Client: What is the starting design, and how does it sit on its target?

Consultant: It is a 75-residue minibinder against a PAAR domain-containing protein from Pseudomonas. All structures and binding effects here are computed, with no experimental measurements behind them.

The target is: MNAPPLPLYTNEVSPEFLCRLDDSPFTEEQLAGFDNEVMAIIHLQQAYTEEHRPYAIYRVATEGSQTRYGGVIQQAAAPLVFTLDNGQKVTAAQKGDYVVYADGGTAQIITGAGEGDNDLALVGSRLCNGDEIINTLQGSYLLVAREGVSMAEDFLPSIEGAETNE

The starting binder is: SPGHHLSNLQRAELRAIAARARRLAKKHPKRPSVRKVASIVMEQADELLEPPRNVPIQLQKVRRAMEVLEVLAAR

Predicted complex (target, then binder):
């Protein structure tokens, strides 16, 4: 008896999803009940999010993530576990974990979210052989990139500067 | 629906947010605005700990509500 394939998630999201990341946490009724001090803080928060709109997201990679050259993350070591819709548990991957190919070869994950985010591997993380993680089995845990806000210096860094030459 | 499962780390974050909000409310007994926002933060965190529908969106809401509470309480 075959289970249906688990959904695979990428970093592609709709413009509507990006906009909704900044939806007010408060209902209209709650907003009407706040005093001026609270409302002033909310307005400053809104001004910040309007100035720094989300332009991208990056989802955390897991066991079962696939790579551009056909590898799969088979065992992952990050201290995060997700329970999927079918009850399966998968562990998040991190920098230093290995991808396994059909011929039994491996490649190491060498970029991720940075030390401040537990070096979690992401959709978009690079491998030592130039490969790239392209999807993940979990959709809930993501990082948000915002216009005009720098990600950490060690967030998905360029490998040895070969791609920038500047 | 995509992203309806919480990781153990996200659950720990939500429990920590609720606990912090409770402490701020207790620390400011004479400030109704702090107590009201803290109550909303605690309710949102508790609601998301139950099976949610849109974890990425709802988690961002809880975080923004908590940020309002932190700024408010610091004054």
């Amino acid at each position: 008896m075959n289970a249906p394939p688990l959904p695979l998630y990428t970093n592609e999201v709709s413009p509507e999803f990006l906009c909704r990341l900044d939806d007010s946490p408060f209902t209209e009724e709650q907003l009407a009940g706040f005093d001026n001090e609270v409302m002033a803080i909310i307005h400053l928060q809104q001004a910040y999010t309007e100035e720094h709109r989300p332009y991208a997201i990056y989802r955390v990679a897991t066991e079962g993530s696939q790579t551009r050259y056909g590898g799969v993350i088979q065992q992952a070591a990050a201290p995060l576990v997700f329970t999927l819709d079918n009850g399966q548990k998968v562990t998040a991957a991190q920098k230093g974990d290995y991808v396994v190919y059909a011929d039994g070869g491996t490649a190491q994950i060498i970029t991720g979210a940075g030390e401040g985010d537990n070096d979690l591997a992401l959709v978009g993380s690079r491998l030592c052989n130039g490969d790239e993680i392209i999807n993940t089995l979990q959709g809930s845990y993501l990082l948000v990139a915002r216009e005009g806000v720098s990600m950490a210096e060690d967030f998905l860094p360029s490998i040895e500067g070969a791609e920038t030459n500047e | 629906s995509p992203g309806h499962h919480l990781s153990n780390l996200q659950r720990a974050e939500l429990r920590a947010i609720a606990a912090r909000a409770r402490r701020l409310a207790k620390k400011h007994p004479k400030r109704p605005s702090v107590r009201k926002v803290a109550s909303i933060v605690m309710e949102q965190a508790d609601e998301l700990l139950e099976p949610p529908r849109n974890v990425p969106i709802q988690l961002q809401k809880v975080r923004r509500a908590m940020e309002v509470l932190e700024v408010l309480a610091a004054r």

The binder's opening loop and first helix lie by target Leu80 to Asp85, Ser140 and Tyr141. Its second helix rests against target Phe26 and Phe34, and its third runs from target Phe17 past Pro25 to Ile41. This design is our first reference, the best so far, against which a mutant is judged.

Client: What about R31I/P56K? Binder Arg31 forms a salt bridge with target Glu37, and Pro56, in the third helix, sits against target Phe17, Ser140 and Leu142.

Consultant: The pair is predicted to weaken binding greatly. Ile31 finds no lasting contact, while Lys56 loses Leu142 and brings a positive charge near target Arg59. Both the missing bridge and the repulsion could contribute.

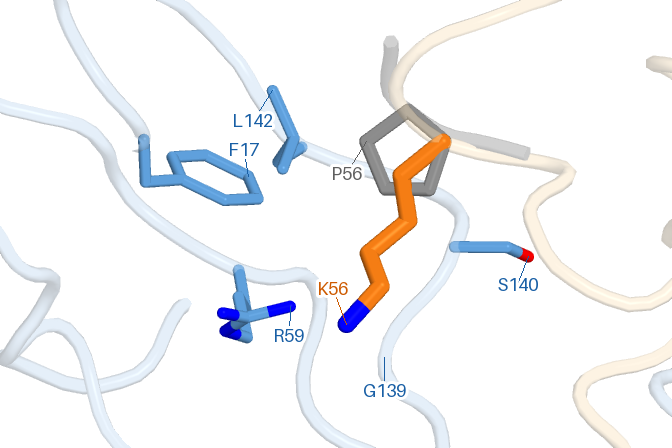
P56K near target Phe17, Arg59 and Leu142, with the old side chain gray, the new one orange and target residues blue. Here and below, any dashes link polar atoms that lie close in one sampled model; the discussion ignores those that don't recur across predictions.

Client: And S7N/V68I/V71I? Binder Ser7 touches target Phe82. On the third helix, Val68 meets target Phe26, Ile41 and Ile42, and Val71 meets Ile41.

Consultant: This mutant is computed to be unfavorable. All those contacts survive and Ile68 adds target Gln45, so the contacts don't explain it. The valines may already fill the available space.

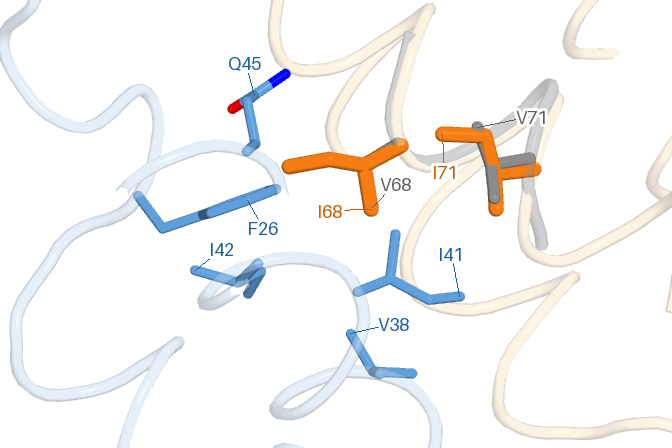
V68I and V71I with target Phe26, Ile41, Ile42 and Gln45.

Client: How does R31K/Q44M/L72I fare? Binder Arg31 pairs with target Glu37, Gln44 in the second helix hydrogen-bonds to target Pro25's backbone, and Leu72 covers target Glu37, Val38 and Ile41.

Consultant: It is predicted to weaken binding. Lys31 keeps the charge but not the bridge, perhaps for lack of reach. Met44 only rests against Pro25, and Ile72 loses Glu37. Gains near the binder's N-terminus apparently don't compensate.

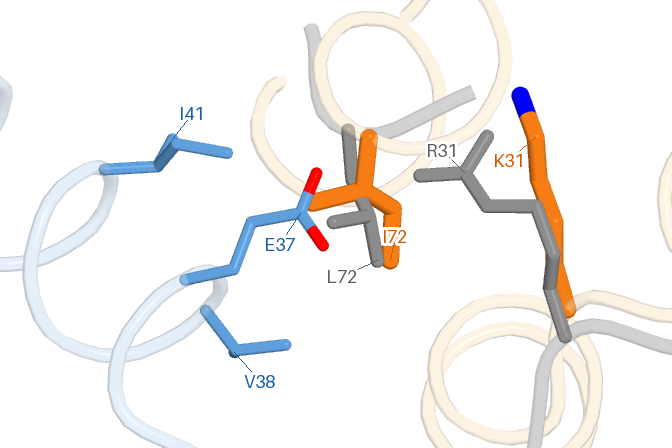
L72I and R31K with target Glu37, Val38 and Ile41.

Client: What of K61R/V68P? Binder Lys61 lies against target Asp23 and Pro25, and Val68 against the hydrophobic patch around target Ile41.

Consultant: The combination is computed to be unfavorable. Arg61 loses Asp23, and binder Arg64 drops a hydrogen bond to target Leu21's backbone. Pro68 keeps the valine's partners, but it lacks a backbone NH and may distort the helix.

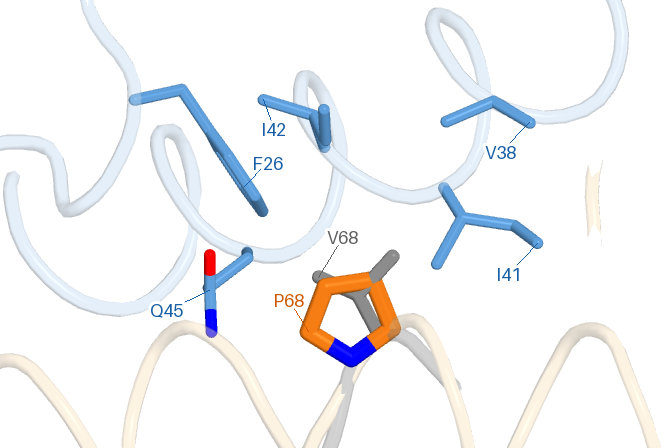
V68P among target Phe26, Ile41 and Ile42.

Client: Consider Q60L/V71I, both on the third helix. Binder Gln60 touches target Leu21, and Val71 touches target Ile41.

Consultant: Together they are predicted to weaken binding. Each keeps its partner, so the cause is unclear. V71I has now appeared in two unfavorable mutants, though never alone.

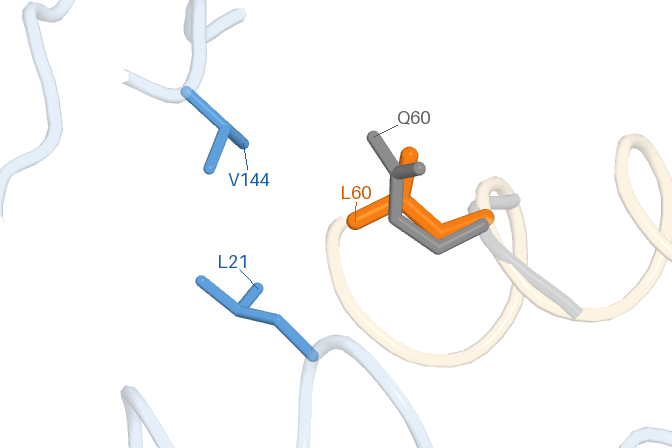
Q60L beside target Leu21 and Val144.

Client: What does H4R do? Binder His4, in the opening loop, hydrogen-bonds to target Asp85.

Consultant: That swap is computed to be unfavorable. Arg4 only grazes Asp85. Opposite charges look attractive on paper, but the longer side chain seems poorly placed to make the bond.

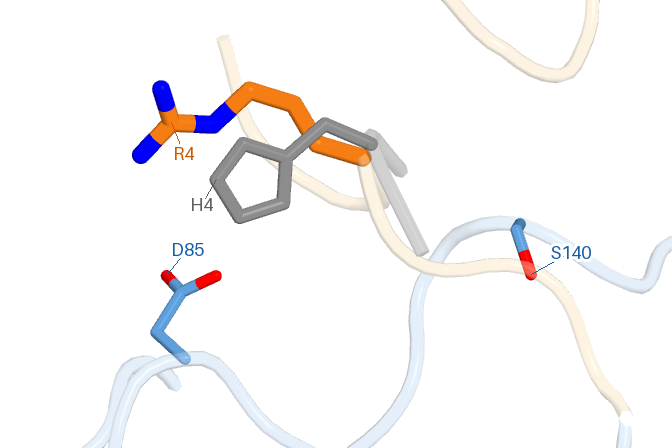
H4R near target Asp85 and Ser140.

Client: And R64N? Binder Arg64, midway along the third helix, bridges to target Asp22, bonds to the backbones of Leu21 and Asp23, and touches Pro25 and Gln45. It also lies near target Arg146, a like charge.

Consultant: Asparagine here is predicted to weaken binding. It keeps Pro25 and Gln45 but loses the bridge and both of those backbone bonds. It is probably too short, and relief from Arg146 does not appear to make up the difference.

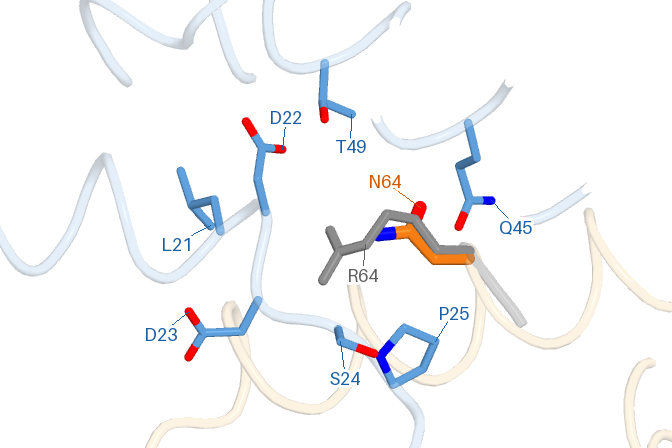
R64N with target Leu21, Asp22, Asp23, Pro25 and Gln45.

Client: How about S33A/Q44W, on the second helix? Binder Ser33 just brushes target Asp35, Glu37 and Val38, and Gln44 bonds to target Pro25's backbone.

Consultant: This one is computed to be strongly unfavorable. Ala33 remains marginal, and Trp44 gives up the bond while scarcely reaching Pro25. Such small contact changes hardly explain the size of the effect, though the bulky ring may fit poorly.

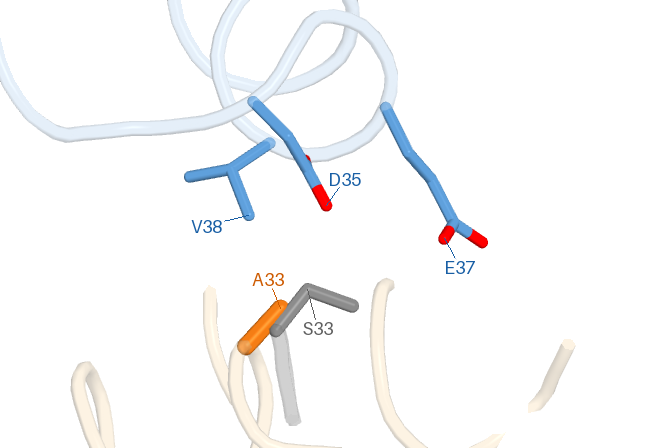
S33A near target Asp35, Glu37 and Val38.

Client: What happens with E43D/R64M? Binder Glu43 has no persistent target contact, and Arg64 has its polar network around target Asp22.

Consultant: This mutant is predicted to strengthen binding and becomes the reference. Asp43 makes no stable contact either. Met64 gives up the bridge but still lies along target Asp22, Pro25 and Gln45, and binder Asn8 gains target Leu80. Unlike asparagine, methionine may preserve arginine's reach while shedding the charge near Arg146, although Asp43 could share the credit.

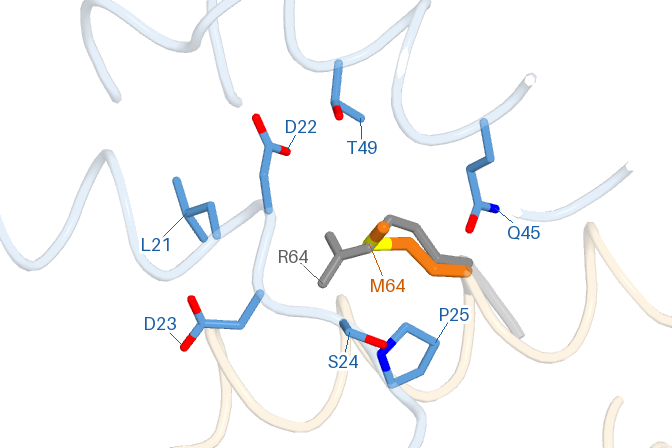
R64M with target Leu21, Asp22, Asp23, Pro25 and Gln45.

Client: What about I57M/Q60F/M64Y? Binder Ile57 sits on target Phe17, Arg20 and Leu21, Gln60 on Leu21, and Met64 on Asp22, Pro25 and Gln45.

Consultant: The trio is computed to be unfavorable. Met57 keeps its partners and Phe60 adds target Leu142 and Val144, but Tyr64 loses Asp22 and a backbone hydrogen bond with Gln45. Several N-terminal contacts also go, so the rings may be nudging the binder out of place.

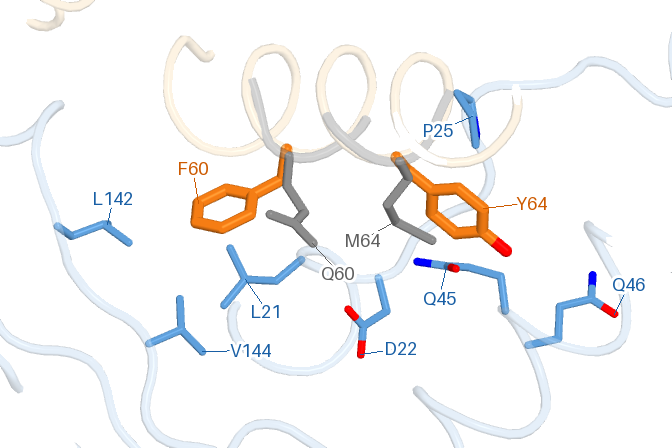
M64Y and Q60F with target Leu21, Asp22, Pro25, Gln45, Leu142 and Val144.

Client: And N8L/Q44G? Binder Asn8, in the first helix, touches target Leu80 and bonds to Val81's backbone through both its side chain and its backbone. Gln44 bonds to target Pro25.

Consultant: Those swaps are predicted to weaken binding sharply. Leu8 retains only the backbone bond, Gly44 has no lasting contact, and neighbors of binder position 8 lose target Leu84, Tyr141 and a bond to Ser140. The N-terminal grip seems to loosen, and glycine may also destabilize the second helix.

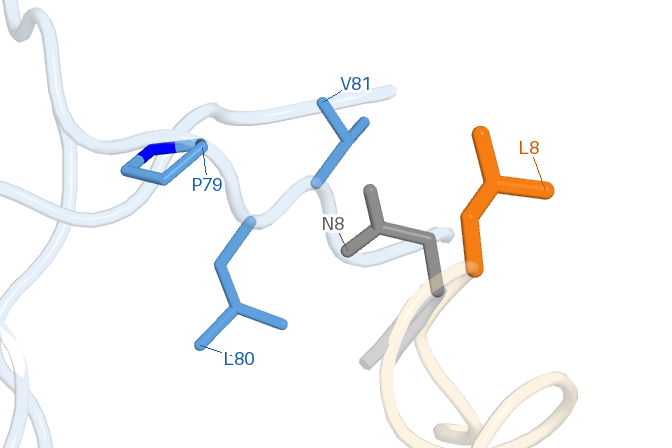
N8L beside target Pro79, Leu80 and Val81.

Client: How does S33W compare? Binder Ser33 only skims target Asp35, Glu37 and Val38.

Consultant: It is computed to be highly unfavorable. Trp33 does lie against target Gly33, Phe34, Asp35 and Val38, and bonds to Asp35. However, binder Lys36 loses Gly33 and Phe34, and His5 loses its bond to target Asp85. The ring probably makes room by displacing more useful contacts.

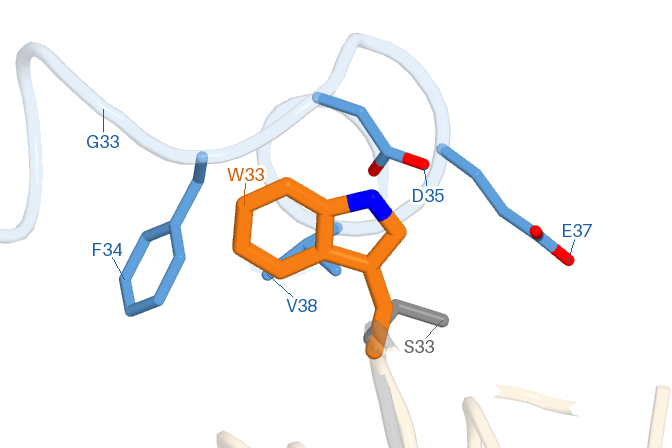
S33W with target Gly33, Phe34, Asp35 and Val38.

Client: What of P2G/Q44L/N54D? Binder Pro2 touches target Tyr9, Gln44 bonds to target Pro25, and Asn54, in the loop before the third helix, grazes target Phe17 and Arg20.

Consultant: The set is predicted to strengthen binding, making it the new reference. Asp54 forms a salt bridge with Arg20. Gly2 bonds backbone to backbone with target Ser140, perhaps thanks to its flexibility, and binder Ser1 reaches target Arg59. No swap can take sole credit, but Leu44 hardly meets Pro25, so the glutamine's bond appears dispensable here.

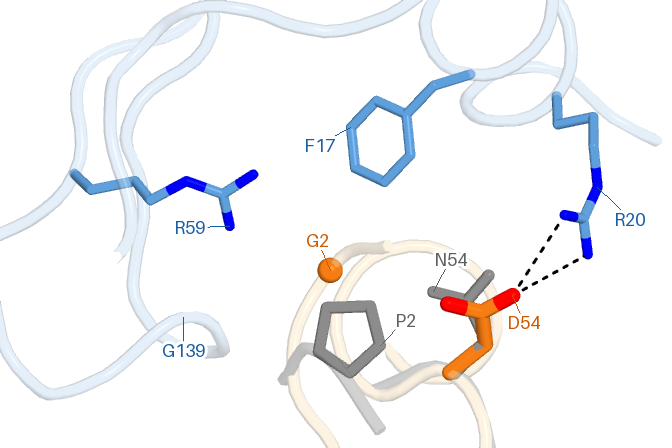
P2G and N54D, with the old binder laid onto the new pose, near target Phe17, Arg20, Arg59 and Gly139.

Client: Consider K36H/I40E/M64I. Binder Lys36 bonds to target Gly33's backbone and touches Phe34, Ile40 sits among target Phe26, Gln30 and Phe34, and Met64 spans target Asp22, Pro25 and Gln45.

Consultant: This mutant is computed to be unfavorable. His36 loses the bond, Glu40 bonds to Gln30 but abandons both phenylalanines, and Ile64 keeps only a backbone bond with Gln45 alongside its contacts with Asp22 and Pro25. A charge probably suits that aromatic patch poorly, though the swaps aren't separated.

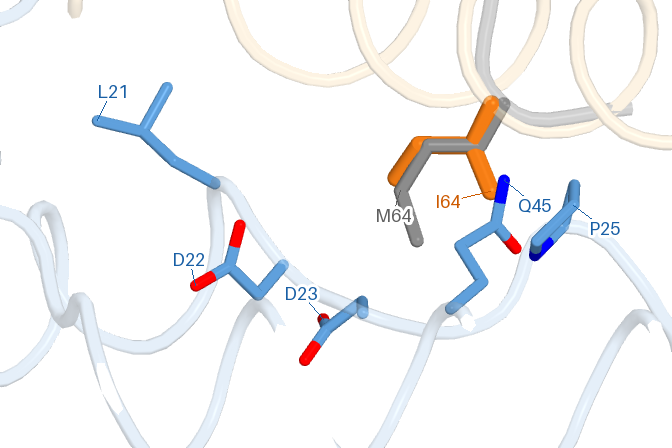
M64I with target Asp22, Pro25 and Gln45.

Client: And H4R/S39G? Binder His4 bonds to target Asp85, while Ser39, in the second helix, has no regular target partner.

Consultant: Predicted binding is essentially unchanged, so the reference stays. Arg4 only brushes target Asp85 and Ser140, and Gly39 gains nothing. H4R alone was unfavorable earlier, so its cost may depend on the altered N-terminus or be offset by Gly39.

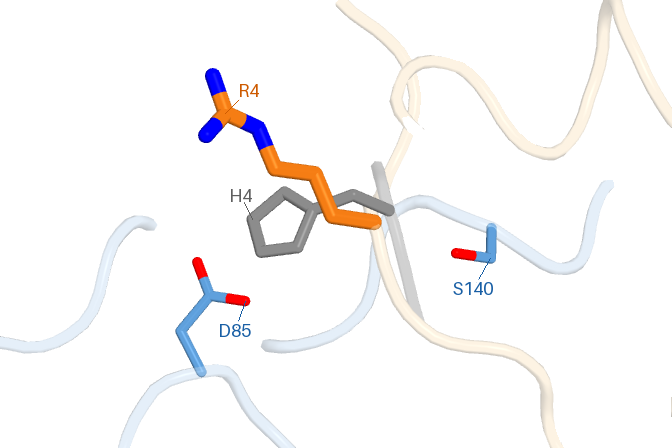
H4R beside target Asp85 and Ser140.

Client: What does P51N do? Binder Pro51, in the loop between the second and third helices, makes no sustained target contact.

Consultant: The swap is computed to be favorable and is carried forward. Asn51 has no target partner either, and binder Gln60 loses target Leu21, so contacts don't explain the gain. Replacing proline may relax the loop.

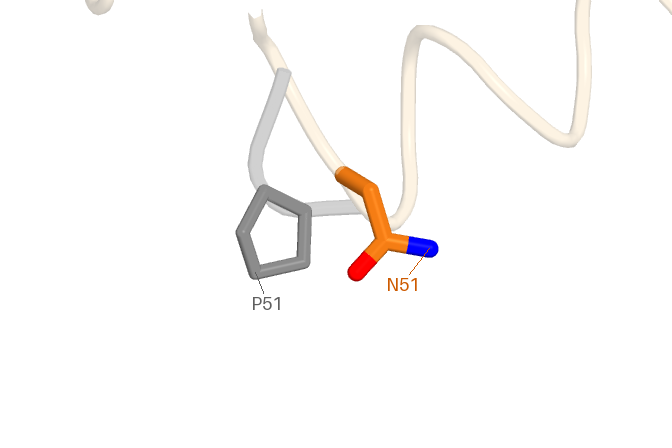
P51N, with no target residue close enough to be drawn.

Client: Which design is best overall?

Consultant: That last mutant, which carries P2G/E43D/Q44L/P51N/N54D/R64M. It is predicted to bind much more strongly than the start, with a confidently modelled interface.

Its sequence is: SGGHHLSNLQRAELRAIAARARRLAKKHPKRPSVRKVASIVMDLADELLENPRDVPIQLQKVRMAMEVLEVLAAR

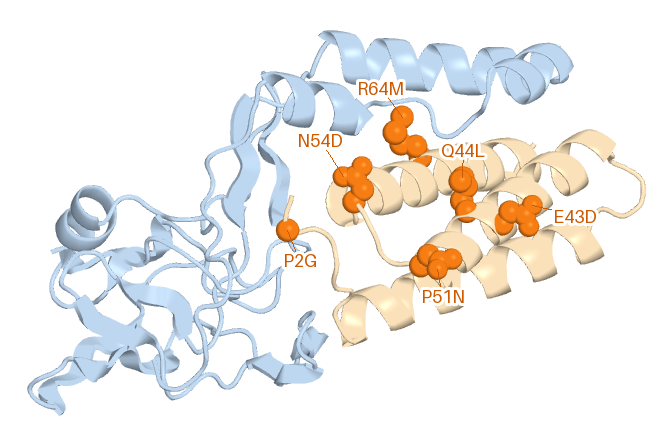
The final complex, with the target pale blue, the binder pale orange and side chains that differ from the start as orange spheres.

Client: So what does this target want from a binder?

Consultant: The predictions favor a hydrophobic center with modestly sized side chains: binder Val37, Ile40, Val68, Val71 and Leu72 over target Phe26, Phe34, Val38 and Ile41, plus Pro56 and Ile57 at target Phe17. At binder position 64 they lean toward a long, flexible, neutral side chain.

Around that center, the favored design has binder Arg31 and Asp54 paired with target Glu37 and Arg20, and Lys36 bonded to target Gly33. Binder Gly2, His5, Asn8 and Gln10 supply hydrogen bonds to target Val81, Asp85 and Ser140. Loop position 51 prefers asparagine to proline despite lying outside the interface.

The predictions argue against tryptophan at binder position 33. Less certainly, since these swaps came in groups, they discourage charge at 40 or 56, proline at 68, and glycine or tryptophan at 44. Extra contacts seem to help little when they displace existing ones.